Designing a minibinder against an Anaeroplasma lecithin:retinol acyltransferase

The surface this binder covers on lecithin:retinol acyltransferase from Anaeroplasma is a helical stretch rich in aromatic and aliphatic side chains, bordered by a short helix, strands and loops. The binder is an 88-residue helical miniprotein.

Target sequence: MPKWSLREAKMGDIIRVSIGKNMHHYGIYVSDSEVIQYGTGMDIFSKKEDVSIISTTIDDFINGKFLEVREYSVIEKLKKNSVAKTISLARARLGEAKYDILNNNCEHFVNECVFNKHESLEAEKYSENLKWFSVFLYKIWYKFIFNCLNIRGKIVT

Starting binder sequence: SKREEKQRALKRLIEIFEKYGLDDPGNKHHDKYAEAKRAADDPDGIQEGLARVLMVAMAVVEDPDGGVHFSIDDMEEMEELLEIVAED

Folding the sequences together gives this model.
């Protein structure tokens, strides 16, 4: 149950911006000149090149959108890495180019840095939407097949 | 007219595929895309266009290693467009 606020980012924070319905781009805020992130958020859906862990300015990360900063429960505060460890883990992965929306995305990256957990609620949501989309496609396909393969014609002849 | 609306929806579906690079001859799904585009451009090709577009979308969804992942927003738009084309 992650919580998000509009406060200013502080060193070590997980930050995000919206890139669509139920989809966000995530990064580790080190400073206004150093935001470590997996890709830029715009290139993860129309991929024709490698997406890698990069560092940009906070302004480039925000890109005219709405910045949110992660808030932690009491239990999460006890379990999270220190700021120094978070930043060390993030910097150690600069240049990694193994992006995968389902199994190694920008949310996985930030949760690994802060919590040592390979988790993404956005990947789970995407997977559910993809399954539902697949079900939808097959429903339309079977409707089309039933109507166009001339089931009436088979019955008549 | 319904026919014109269906043809506009098919053309929009093709535009979404092009957003994801399926018009690039190097794309693994390019041949299926090309057949879908041909049918969508044919005023009499509505039914074939629907089948061809569905075949492209299903191939993309079933191929996680193909490097094409439709956004949730685009999947929702494609659902709306497909309902229009498939309407009796």

The binder's third and fourth helices lie along target residues Y126 to F144, while the loop between them reaches toward the target's F45 and I101. All structures and effects described here are computed, and no assay stands behind any outcome. Each variant is made from, and compared with, the best design so far, called the reference. Edits always refer to binder residues.

A51H with E62M is expected to leave binding about as it is. In the third helix, histidine meets the target's F144 as alanine did, while methionine gives up the glutamate's hydrogen bond to target Y138 and only grazes that ring. This suggests that the bond contributes little. The starting design remains the reference.

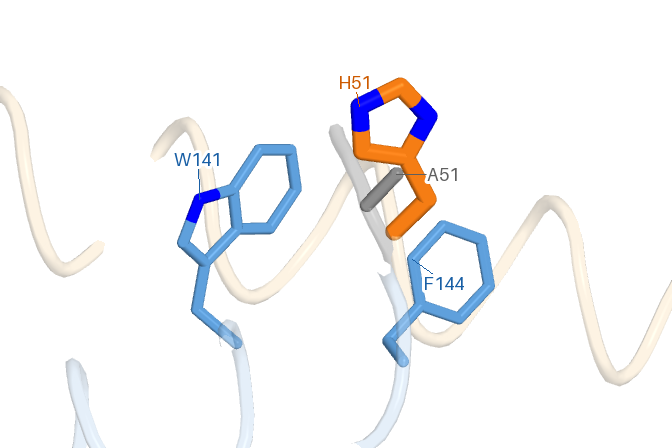
A51H beside target W141 and F144, with the old side chain in gray, the new one in orange and target residues in blue. Only one of the repeated predictions is pictured each time, with dashes for its possible hydrogen bonds; some don't hold up in repeat predictions, and the text doesn't count them.

With A51M, M58F, H69N and E79M, the binder is predicted to outperform the reference. M51 reaches target W141 as well as F144, and F58 sets a ring against L137, Y138 and W141, which the methionine also touched. Loop residue N69 keeps the contact with target I101 and adds a backbone-to-backbone hydrogen bond with F45. In the fourth helix, M79 replaces a charge beside target F133 and F136. A better match to this oily surface is a plausible cause, although no single edit can be credited. All four are carried forward.

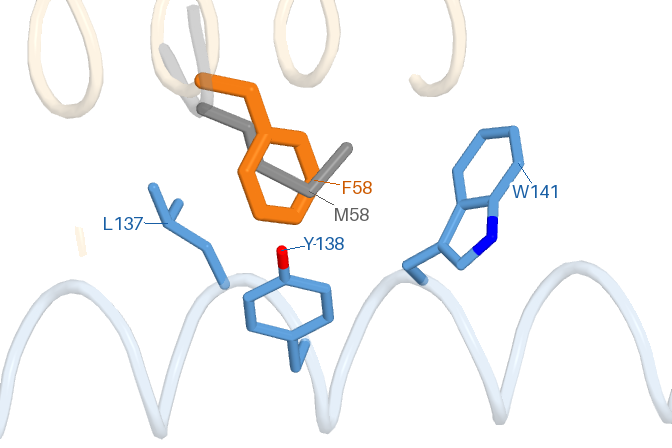
M58F with target L137, Y138 and W141.

A57L and S71V are evaluated together, and the computed call is unfavorable. The larger L57 touches target F133 in addition to L137, and position 71 moves from target F45 to L130 and F133. The neighboring binder residue F70 loses both its contact with F133 and its backbone hydrogen bond to target Y126. The new side chains may be displacing the loop, and neither is kept.

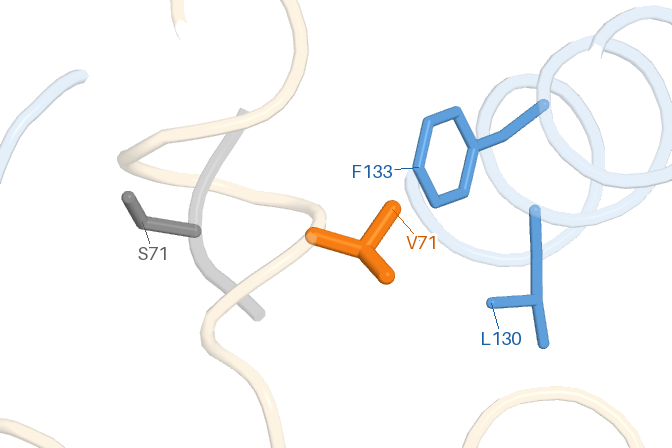
S71V with target L130 and F133, the old binder laid onto the new pose.

Through M51Y, E62I, D73L and L82M, the binder's predicted affinity falls. Y51 retains the methionine's partners, and M82 adds target L137 to its contact with F136. However, I62 has no steady partner, and L73 merely rests against target K21, where aspartate made hydrogen bonds to the K21 backbone and to N22. Since the bond from position 62 seemed dispensable earlier, the loss at 73 is a reasonable suspect. The reference stands.

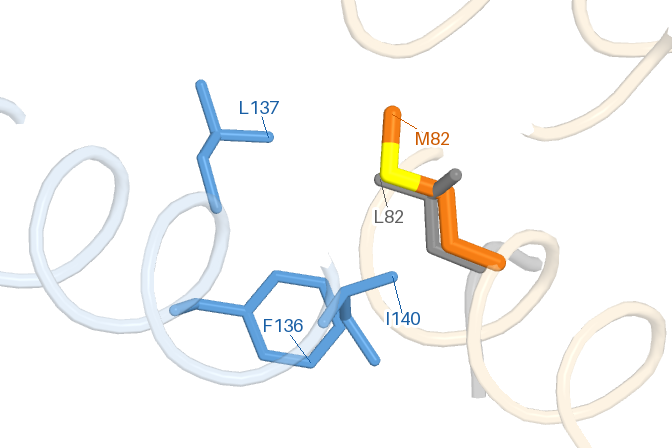
L82M with target F136, L137 and I140.

For predicted binding, D44N with E87D is inconsequential. Loop position 44 has no steady target contact before or after, and either acid at 87 only brushes target K143. Such conservative changes at the margin have little to disturb, and they are not retained.

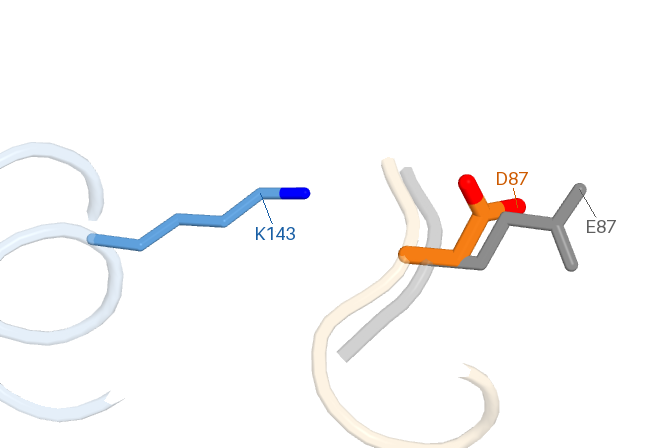
E87D beside target K143.

The M55L and E62R variant is modelled to bind much as the reference does. L55 gains a contact with target W141, while binder Q47 loses one with F144. Arginine hydrogen-bonds to target Y138 as glutamate did, so position 62 appears to accept either charge. The reference is unchanged.

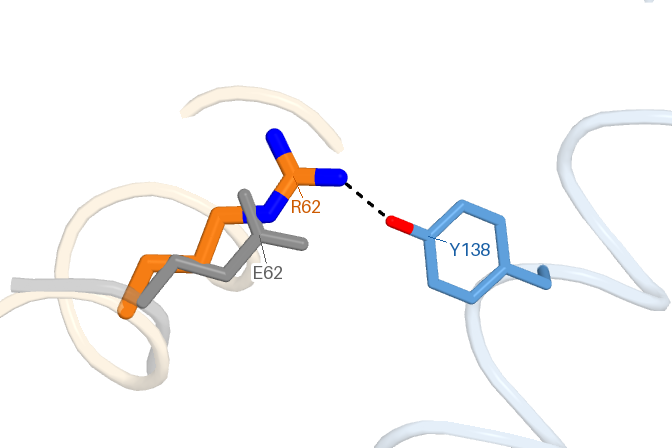
E62R beside target Y138.

S71V with E76Y is expected to improve binding. V71 stays against target F45 and adds M23, a nonpolar setting that suits valine. Y76 hydrogen-bonds to target N129, whereas glutamate only skimmed K21 and N22. The binder's first helix also meets target M42, through K19 and Y20. S71V sat elsewhere and fared worse when paired with A57L, so its worth may depend on the accompanying edit. S71V and E76Y both enter the reference.

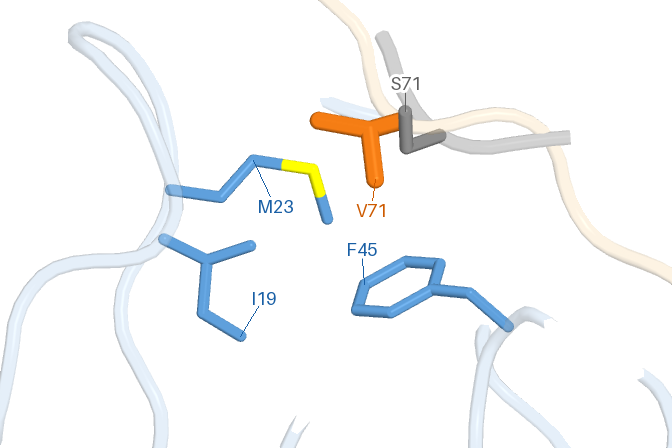
S71V with target I19, M23 and F45.

With N69Q and E87F, the binder is predicted to underperform the reference by a wide margin. Q69 still touches target F45 but loses the backbone hydrogen bond to it, along with the I101 contact. F87 lies against target K139 and K143. The pose shifts, and the first helix leaves M42. Either the longer amide or the new ring could be responsible, and both are discarded.

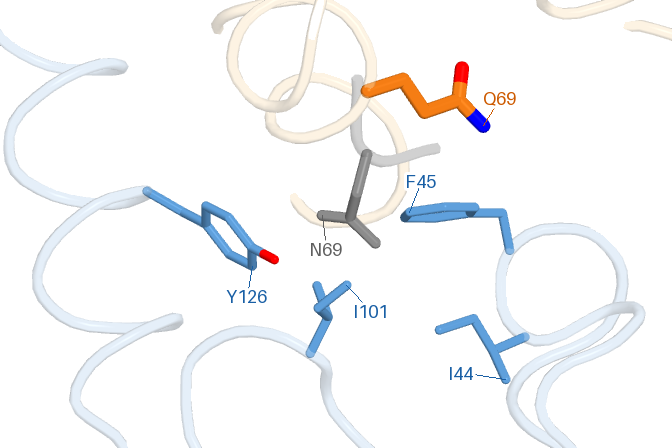
N69Q with target I44, F45, I101 and Y126.

When Q47M and D65L are evaluated, the computed call is favorable. At the start of the third helix, M47 rests on target F144, which glutamine hardly reached. In the loop, D65 had no steady partner, but L65 lies against target D100 and makes a backbone hydrogen bond to target K47. Removing an acid near D100 may relieve repulsion. The gain comes even though binder E62 loses its bond to Y138. Both edits are carried forward.

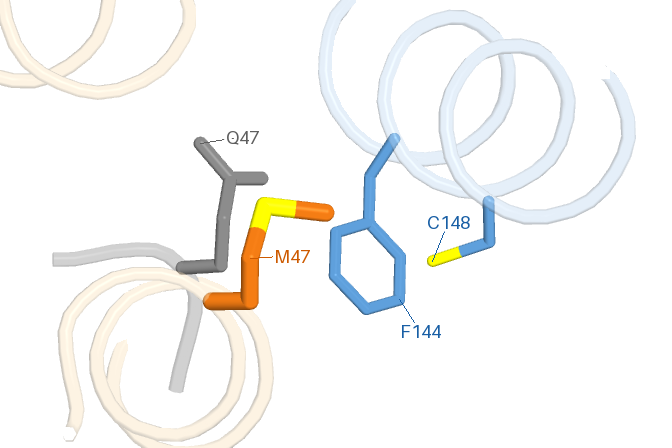
Q47M with target F144 and C148.

Through V61I, P64L, M79F and A86R, predicted affinity falls steeply. The complex can no longer be modelled reliably, so there are no new contacts to interpret. In the reference, V61 sits against target L130 and F133, P64 is at the fringe, M79 meets W132, F133 and F136, and A86 touches I140. Crowding or the loss of a loop-stiffening proline might explain the result. None of the edits is kept.

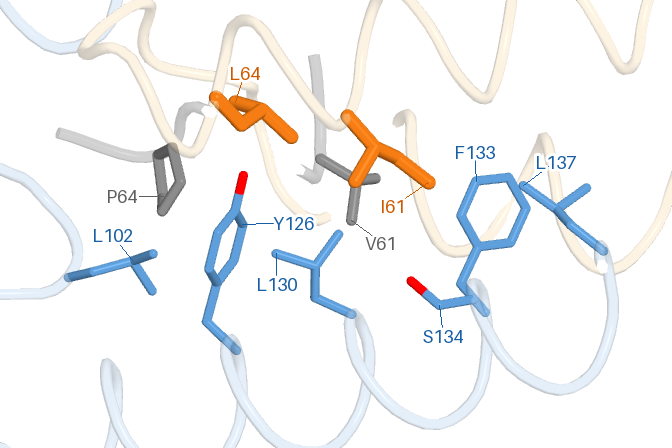
V61I and P64L with target L102, Y126, L130, F133, S134 and L137.

For predicted binding, Y20I with F70R is very harmful. Binder Y20 lay against target M42 and F45, while F70 touched F133 and bonded through its backbone to Y126. Neither replacement holds a steady contact, and N69 loses its backbone bond to target F45. One or both rings probably help seat the binder, and the reference keeps them.

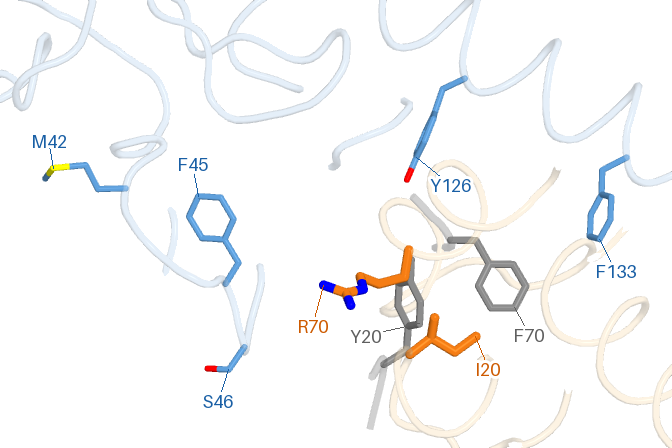
F70R and Y20I with target M42, F45, S46, Y126 and F133.

The A57S and A86R variant is modelled to bind about as well as the reference. The small serine preserves the contact with target L137. R86 still touches target I140 and adds K143, though the nearby like charge may offset any benefit. A86R is tolerated here, so it is unlikely to explain the earlier collapse alone. The reference stays.

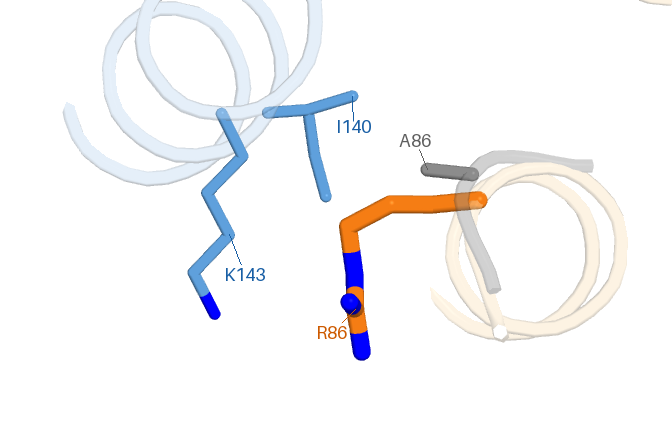
A86R with target I140 and K143.

L65E, V71T, I72P and M75I are expected to weaken binding greatly. E65 makes a backbone hydrogen bond to target K48 in place of K47 and brings an acid close to D100. The more polar T71 keeps F45 but loses target I19 and M23. In the fourth helix, I72 spanned target N22, M23, K125, Y126 and N129, whereas proline touches only M23. M75 spanned Y126, N129, L130 and F133, whereas isoleucine touches only F133. Lost packing and repulsion may both contribute, and the edits are dropped.

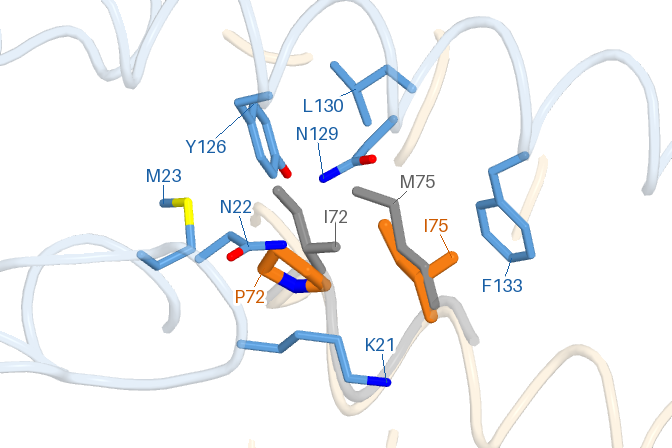
I72P and M75I with target K21, N22, M23, Y126, N129, L130 and F133.

With Y20Q and Y76Q, the binder is predicted to perform far below the reference. Q20 has no steady contact where tyrosine met target M42 and F45. Q76 loses the hydrogen bond to target N129 and only grazes K21. Glutamine can form hydrogen bonds, but it lacks a ring's broad face and rigid reach. Both tyrosines stay.

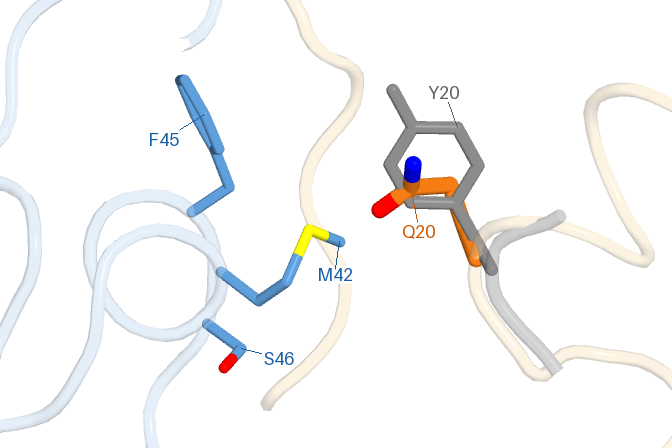
Y20Q with target M42, F45 and S46.

E62V, N69V, F70K and Y76L are evaluated together, and the computed call is strongly unfavorable. Position 62, already marginal, has no steady contact. V69 touches target M23 and I101 but lacks the backbone bond to F45. K70 moves to F45, abandoning Y126 and F133, and L76 loses N129. Binder Y20 also leaves its partners. The pattern suggests that the loop and first helix settle against the target together, and the reference is retained.

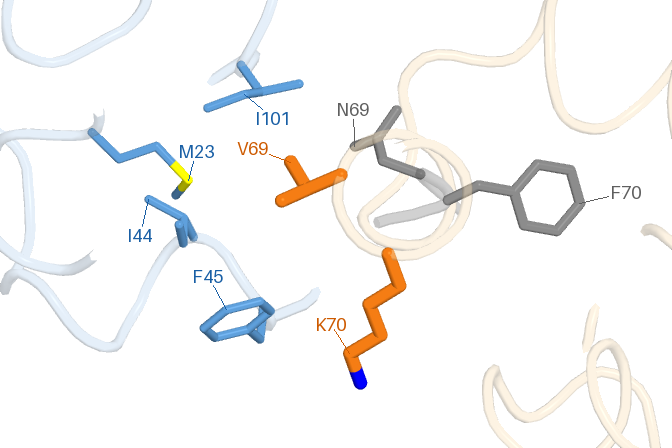
N69V and F70K with target M23, I44, F45 and I101, the old binder laid onto the new pose.

The best design overall carries Q47M, A51M, M58F, D65L, H69N, S71V, E76Y and E79M. It is predicted to bind far better than the starting design, with a confidently modelled interface.

Final binder sequence: SKREEKQRALKRLIEIFEKYGLDDPGNKHHDKYAEAKRAADDPDGIMEGLMRVLMVAFAVVEDPLGGVNFVIDDMYEMMELLEIVAED

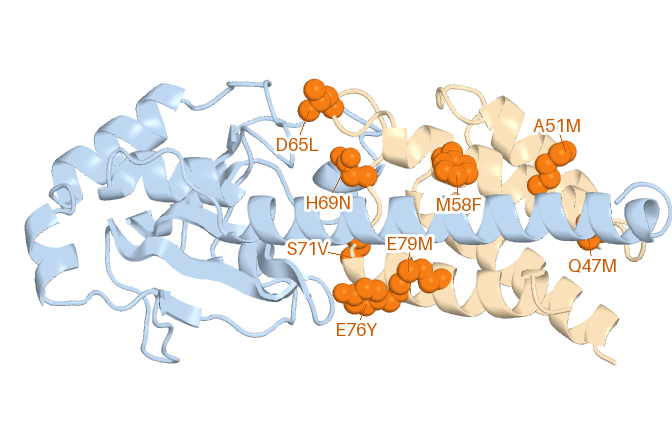
The final complex, with the target in pale blue, the binder in pale orange and side chains that differ from the start as orange spheres.

The predictions favor nonpolar coverage of the target's helix from L130 to F144, supplied by binder M47, M51, F58, V61, M75 and M79, with a small residue at 57. In the loop they favor an uncharged leucine at 65 near target D100, asparagine at 69, phenylalanine at 70 and, in this setting, valine at 71, with backbone hydrogen bonds to target K47, F45 and Y126. Nearby, they favor binder Y20 against target M42 and F45, I72 against Y126, D73 bonding to K21 and N22, and Y76 bonding to N129. Binder positions 44, 55 and 62 appear more permissive.

Because the edits came in groups, the warnings apply most firmly to combinations. The predictions argue against replacing the rings at binder positions 20, 70 and 76, against pairing proline at 72 with isoleucine at 75 and an acid at 65, and against changes that cost the loop its backbone hydrogen bonds.